The chemical problem at this site, on a histidine kinase from Alphaproteobacteria, was that exposed leucines and phenylalanines shared a mostly helical surface with many acidic side chains. A binder had to cover the greasy parts without stranding the nearby charges away from water.

The target sequence was: MIDWARIAELQQDIGAEDFAELTALFLEEVEGVLDTLSDTARPEALAEQFHFLKGSALNIGFRRLAELCALAEHVAISGQPCGAPIARLRKAYAESKALFLSSEGRRALAG

The starting nanobody was: EVQLVESGGGVVQPGGSLRLSCVASRITYGLYQMAWYRQTPGNQRDWLATIIGDSKTAYADSVKGRFTVSRDNAKNTVYLQMNSLRPEDTALYYCRDWGDNYWGQGTLVTVSS

A model of the two together, with the target as the first chain:
Amino acid sequence: MIDWARIAELQQDIGAEDFAELTALFLEEVEGVLDTLSDTARPEALAEQFHFLKGSALNIGFRRLAELCALAEHVAISGQPCGAPIARLRKAYAESKALFLSSEGRRALAG
Amino acid sequence: EVQLVESGGGVVQPGGSLRLSCVASRITYGLYQMAWYRQTPGNQRDWLATIIGDSKTAYADSVKGRFTVSRDNAKNTVYLQMNSLRPEDTALYYCRDWGDNYWGQGTLVTVSS
């Protein structure tokens, strides 16, 4: 679900003061894009959105979300319906965010 | 495969300004997640600034108010405007594509009197 080693690497890379700001920025962007996803959008536009989500997910360590974004990007490129991929992305994001913000998730970062 | 080339580095006096450019080639979806880093000898690369999506930006505290990141997708270019430069800003400056994890070769900035 979450790549805690990647999250720790990012925190070390940018420093504790900037880590909260940067992760908030990534979460805000991901949520904004997820809110606008429509299975009636052009395949090219969906592919761009899924590619963007994949990159953001990888940077904040949401490994499962990144995997689903890669699959969704392929579905969009092939011209196939994206309704189920979109639903899976939204669910995976909600689960990953909940785990990331939980006290168990925070302890894993500290440990 | 994406290639990133930084340019615009040089020698400036303290208080001076430079604008760095990072030109990307062979990109498919534009420059949605780009970052600037710098590296001094013997140290790891330090994150400086990030631009995500249309205009969302974040900056390291050491450069806030002095550096501005911007993007021109028509030119496949990300810029770093550096103002009020200090000797401690002397470093090799890199751009990084966070989406696909590519790095540029770096451009040298020297701030000296």

All structures and binding effects here were computed rather than measured, and may be mistaken. Residues are numbered sequentially along each chain, without an antibody numbering scheme. Each round changed one binder residue in the best design so far, the incumbent.

Round 1 made Trp98Leu in CDR3, and the variant was predicted to bind more tightly than the start. The tryptophan had rested against target Leu22, Phe26 and Asn59. Leucine kept only the backbone hydrogen bond to Asn59, and binder Gln33 lost its own bond to that residue. These losses did not explain the gain, though the indole may have been too bulky here. Leu98 was carried forward.

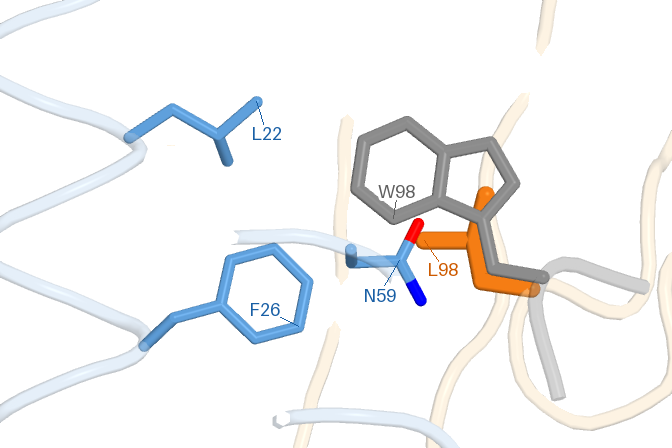
Trp98Leu beside target Leu22, Phe26 and Asn59, with the old side chain gray, the new one orange and the target's residues blue. These views use one predicted model apiece and draw its polar contacts as dashes; some don't hold up in repeat predictions, and the text doesn't count them.

Asp100Tyr, also in CDR3, came next and was expected to give a stronger binder. Aspartate had offered just a hydrogen bond to target His51. Tyrosine bonded to that residue's side chain and backbone while lying against His51, Lys54, Gly55 and Leu58. A flat ring probably suited this patch because glycine leaves a helix surface open to close approach. Binder Gln33 and Thr50 also picked up contact with target Phe26, though some contacts elsewhere lapsed. This became the incumbent.

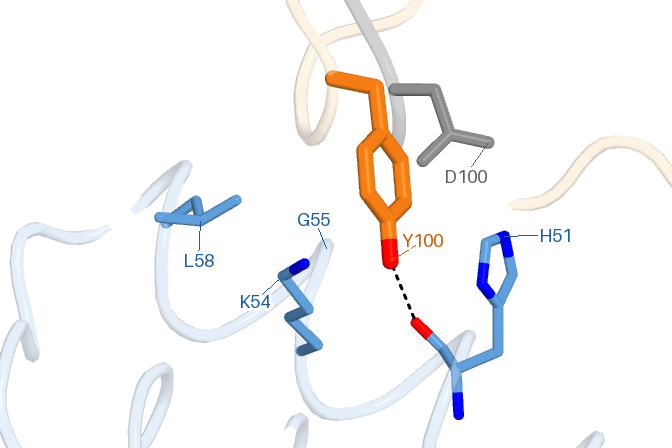
Asp100Tyr with target His51, Lys54, Gly55 and Leu58.

In round 3, Asp54Asn in CDR2 left predicted binding essentially unchanged. Neither side chain held a lasting contact with the target, so removing the charge apparently mattered little, even near an acidic surface. Asp54 stayed.

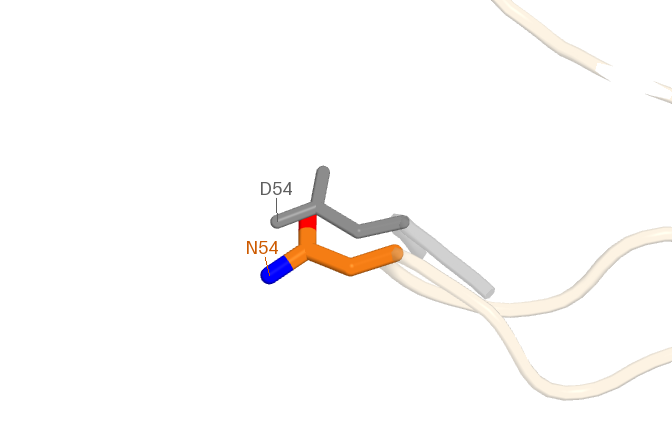
Asp54Asn, with no target residue near enough to draw.

With Thr50Trp in CDR2, the nanobody was predicted to bind much more weakly. Threonine had sat against target Leu22 and Phe26, whereas tryptophan touched Ile14 and Leu22. Binder Ile52 lost target Leu25, and binder Tyr29 lost target Phe52. The large ring seemed to shift the whole interface, at a cost that a new salt bridge from binder Arg96 to target Glu9 did not repay.

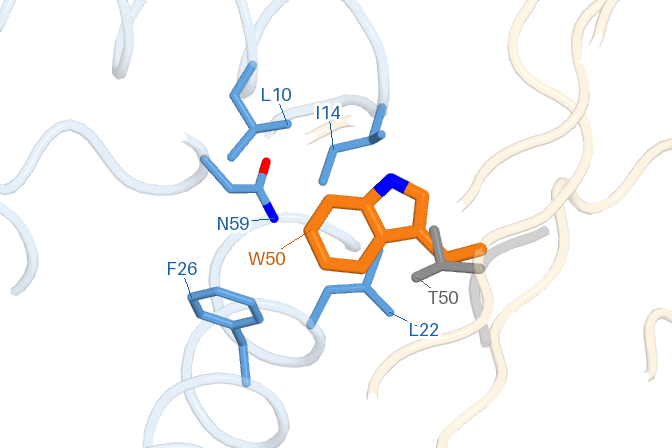
Thr50Trp among target Leu10, Ile14, Leu22, Phe26 and Asn59.

Round 5 tried Leu98Phe, and a weaker binder was expected. In the incumbent, leucine had settled against target Phe26 and Asn59. Phenylalanine kept these and reached Leu10 and Leu22 too, but binder Thr50 lost its contact with Phe26. Since both aromatics tried here trailed leucine, a ring probably crowded its neighbours despite touching more of the target. Leu98 remained.

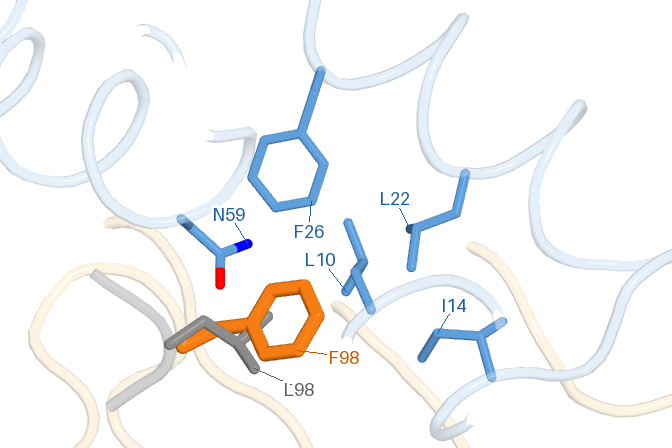
Leu98Phe among target Leu10, Ile14, Leu22, Phe26 and Asn59.

Tyr29Lys in CDR1 was predicted to bind far more weakly. The tyrosine had covered target Ala47, Glu48, His51 and Phe52, while lysine touched only His51 and formed no salt bridge with Glu48. Binder Tyr32 also let go of target Glu29. A flexible cation was apparently a poor replacement for a broad ring, even with an acid nearby.

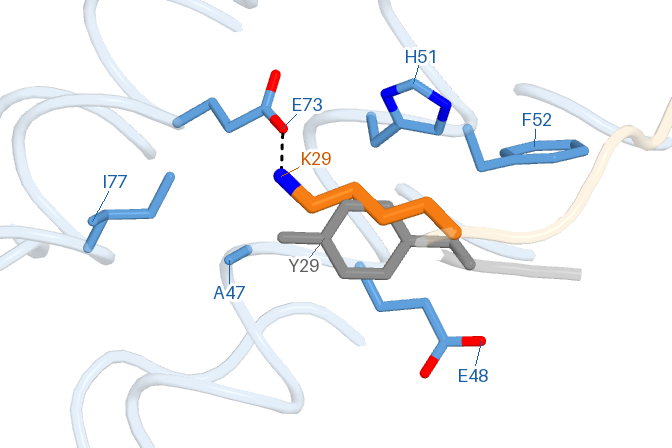
Tyr29Lys with target Ala47, Glu48, His51, Phe52 and Glu73.

The substitution in round 7, Lys56Leu in CDR2, was expected to make a much weaker binder. Lysine had lain along target Leu25, Glu28 and Glu29, forming a salt bridge with Glu29. The leucine variant could not be placed reliably on the target, so its contacts were unknown. Plausibly, this spot needed both a hydrocarbon stem for Leu25 and a positive tip for the glutamates.

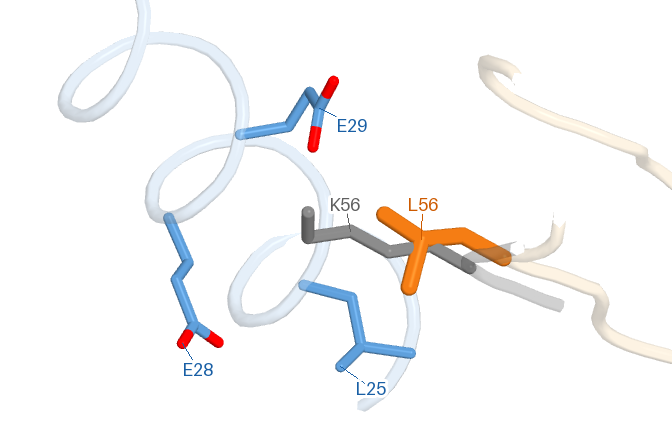
Lys56Leu beside target Leu25, Glu28 and Glu29.

Gly30Leu in CDR1 followed, and the prediction was for far weaker binding. Glycine had only grazed target Glu48 and Phe52. Leucine found no stable contact, and the adjacent binder Tyr29 came away from target Ala47, Glu48 and Phe52. The loop may have needed glycine's small size or backbone freedom to present that tyrosine.

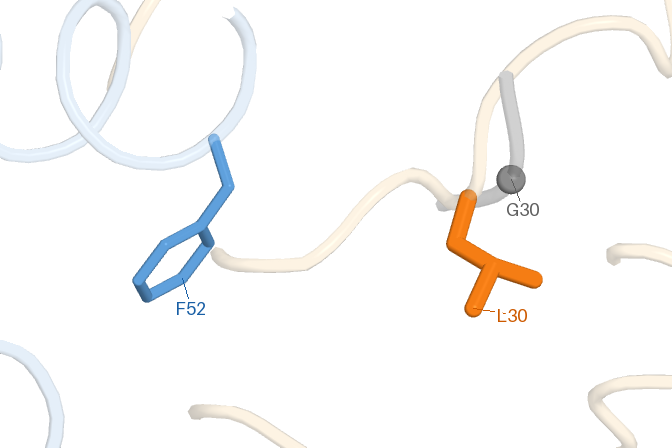
Gly30Leu near target Phe52.

Round 9 tested Gly30Asp, which was likewise predicted to bind much more weakly. It put a carboxylate near target Glu48, where glycine had carried no charge. Binder Tyr29 lost target Phe52, and binder Thr50 and Leu98 both lost target Phe26. Repulsion probably contributed, but the similar result with neutral leucine suggested that a side chain was itself a problem. Gly30 stayed.

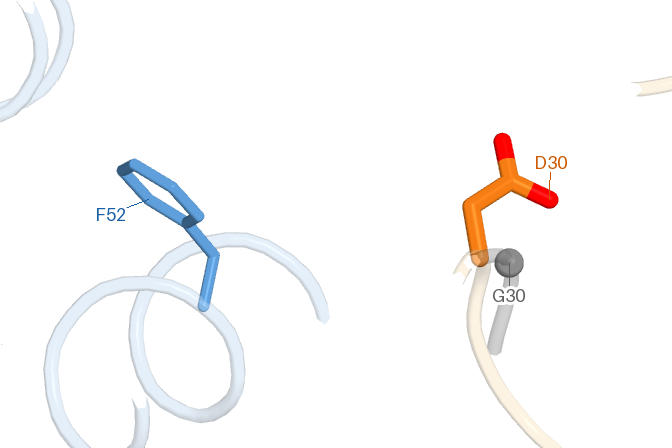
Gly30Asp near target Phe52.

Tyr100Phe made no appreciable difference to predicted binding. Removing the hydroxyl eliminated the hydrogen bonds to target His51, yet the ring still lay against His51, Lys54, Gly55 and Leu58. This suggested that the earlier gain over aspartate came mainly from ring packing. The incumbent kept its tyrosine.

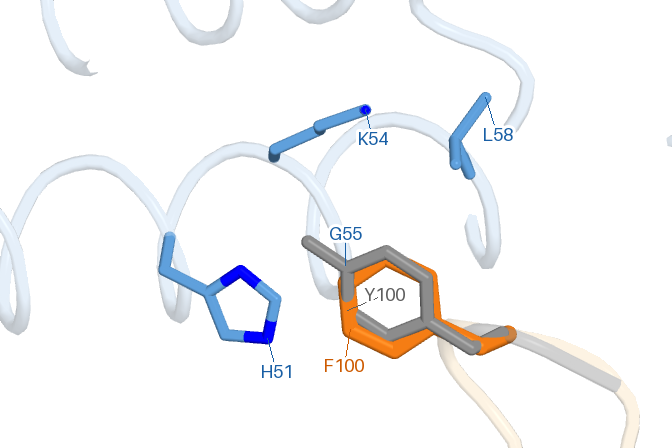
Tyr100Phe against target His51, Lys54, Gly55 and Leu58.

A far weaker binder was expected from Tyr29Asn in round 11. Asparagine maintained none of tyrosine's contacts with target Ala47, Glu48, His51 and Phe52. As with lysine, binder Tyr32 lost target Glu29 and binder Gln33 lost its hydrogen bond to target Asn59. The ring therefore seemed to help seat the rest of CDR1.

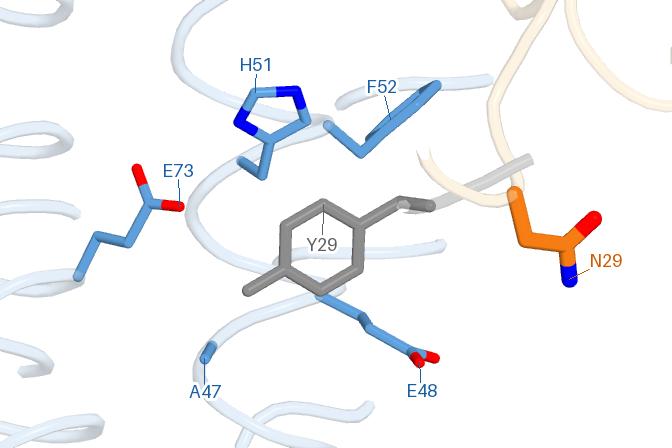
Tyr29Asn with target Ala47, Glu48, His51, Phe52 and Glu73.

After Tyr32Ser in CDR1, the nanobody was predicted to bind about as tightly as before. Tyrosine had touched target Phe52 and Glu29, hydrogen bonding to the latter. Serine retained only the Phe52 contact, and binder Tyr29 slipped off that residue. This ring appeared dispensable, although without a gain the substitution was not adopted.

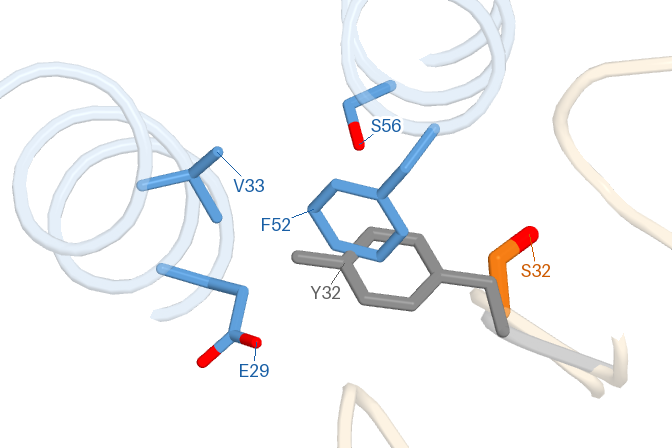
Tyr32Ser near target Glu29, Val33, Phe52 and Ser56.

Round 13 made Ile52Leu in CDR2, and the variant was predicted to bind more tightly. Both isomers contacted target Leu25, Phe26 and Glu29, so the visible differences lay around them. Binder Gln33 and the backbones of binder Gly53 and Asp54 gained hydrogen bonds to Glu29, while binder Tyr32 released it and binder Tyr29 lost target Phe52. Moving the branch one carbon outward may have let the loop settle around that carboxylate. This became the incumbent.

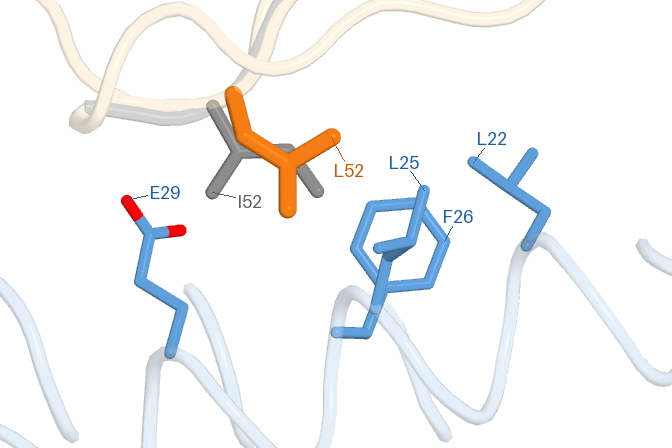
Ile52Leu with target Leu22, Leu25, Phe26 and Glu29.

Leu52Trp was then expected to be a much weaker binder. Leucine had fitted against target Leu25, Phe26 and Glu29, but with tryptophan no trustworthy binding arrangement emerged. A position sensitive to the difference between two isomers probably had no room for an indole. Leu52 was retained.

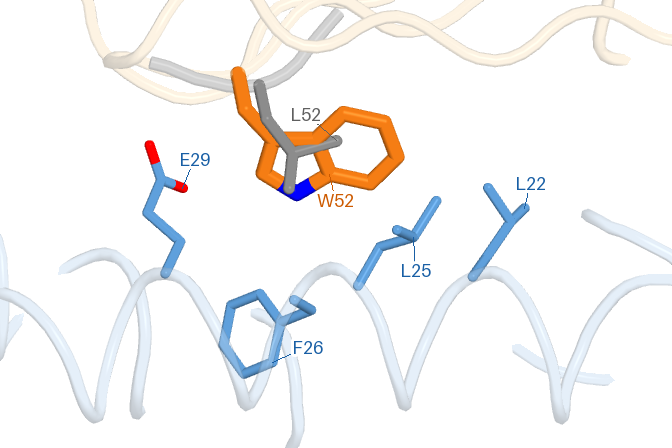
Leu52Trp with target Leu22, Leu25, Phe26 and Glu29.

For Thr28Pro in CDR1, predicted binding stayed roughly level. Threonine had made no persistent contact, whereas proline touched target His51. The loop evidently tolerated the more rigid residue, but the added contact brought no clear benefit, and Thr28 stayed.

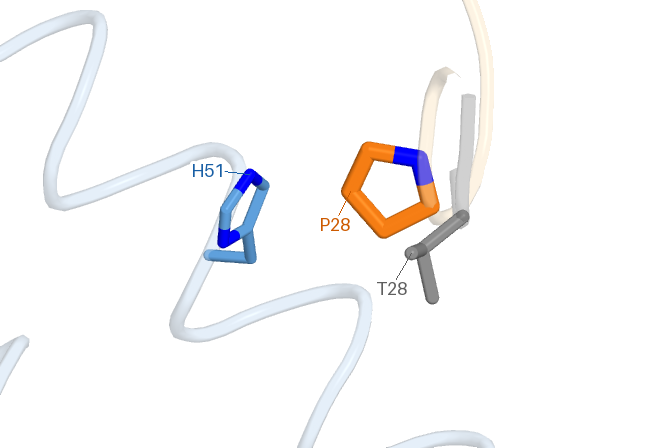
Thr28Pro beside target His51.

Round 16 brought Tyr29Asp, which was predicted to bind more weakly. Tyrosine in this incumbent lay against target Ala47, Glu48 and His51, while aspartate merely brushed His51. Lost ring packing again seemed the likely cause. The penalty was milder than for lysine or asparagine, but those were compared with an earlier incumbent, so this showed no preference for an acid.

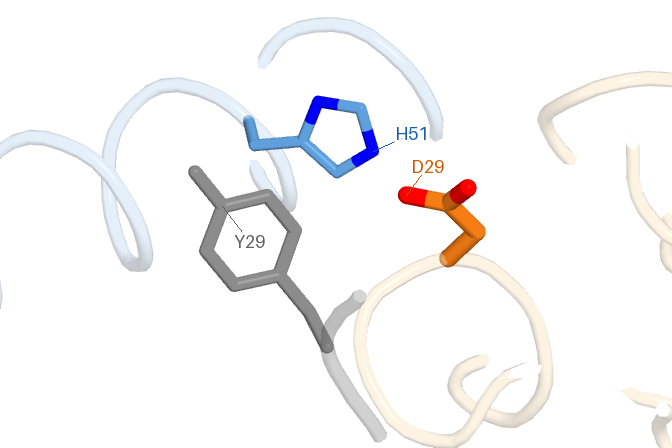
Tyr29Asp near target His51, with the old binder overlaid on the new pose.

Tyr100Ser was expected to produce a far weaker binder. Tyrosine had packed against target His51, Lys54 and Gly55 and hydrogen bonded to His51 and Gly55, whereas serine held no lasting contact. Phenylalanine had shown that the hydroxyl could go, and serine now suggested that the ring could not.

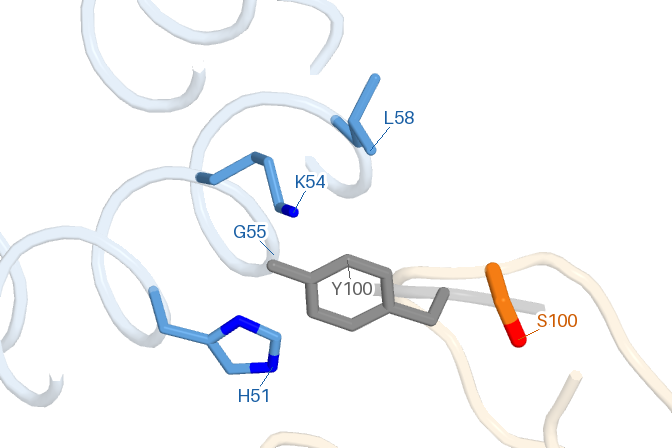
Tyr100Ser with target His51, Lys54, Gly55 and Leu58.

In round 18, Gly99Tyr in CDR3 was predicted to bind much more weakly. Glycine had skimmed target Gly55, Leu58 and Asn59. Tyrosine pressed against Gly55, while binder Tyr29, Gln33 and Thr50 lost contact with target Ala47, Ser56 and Phe26, respectively. The ring probably acted as a wedge where the loop ran close to the helix, and it was not kept.

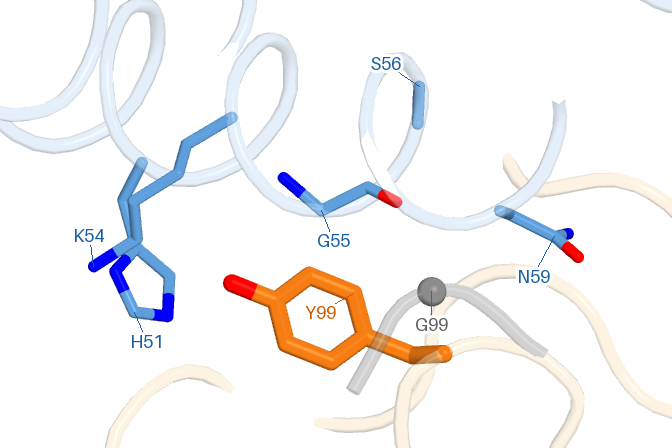
Gly99Tyr among target His51, Lys54, Gly55, Ser56 and Asn59.

The best design overall carried Trp98Leu, Asp100Tyr and Ile52Leu. It had a confidently modelled interface and was expected to be a far stronger binder than the start.

Its sequence was: EVQLVESGGGVVQPGGSLRLSCVASRITYGLYQMAWYRQTPGNQRDWLATILGDSKTAYADSVKGRFTVSRDNAKNTVYLQMNSLRPEDTALYYCRDLGYNYWGQGTLVTVSS

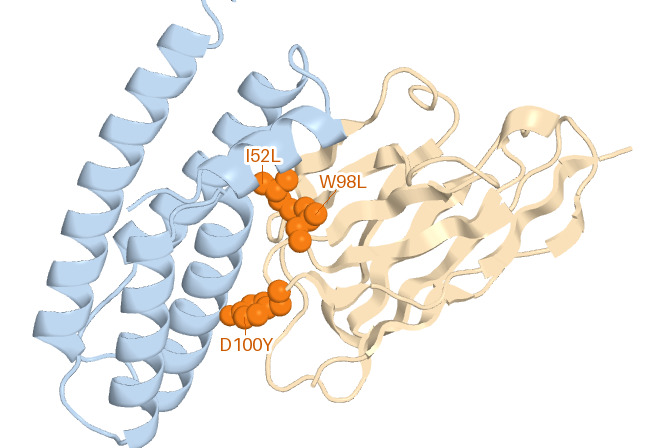
The whole final complex, with the target pale blue, the binder pale orange and the side chains that differ from the start as orange spheres.

The predictions favored a binder with aromatic rings beside target His51: tyrosine at position 29, over Ala47 and Glu48, and tyrosine or phenylalanine at 100, over Lys54 and Gly55. Around target Phe26 they favored modest side chains, namely leucine at binder positions 52 and 98 and threonine at 50. Target Glu28 and Glu29 appeared to want charged or polar partners, supplied by binder Lys56 and the CDR2 backbone. Binder Gln33 and the framework residues Tyr37 and Trp47 also made contacts but were never varied, while positions 28, 32 and 54 tolerated the substitutions tried.

The changes predicted to weaken binding, and so best avoided, were aromatic bulk at binder positions 50, 52 and 98, replacement of the glycines at 30 and 99, loss of the charge at 56, and polar or charged substitutes for the rings at 29 and 100.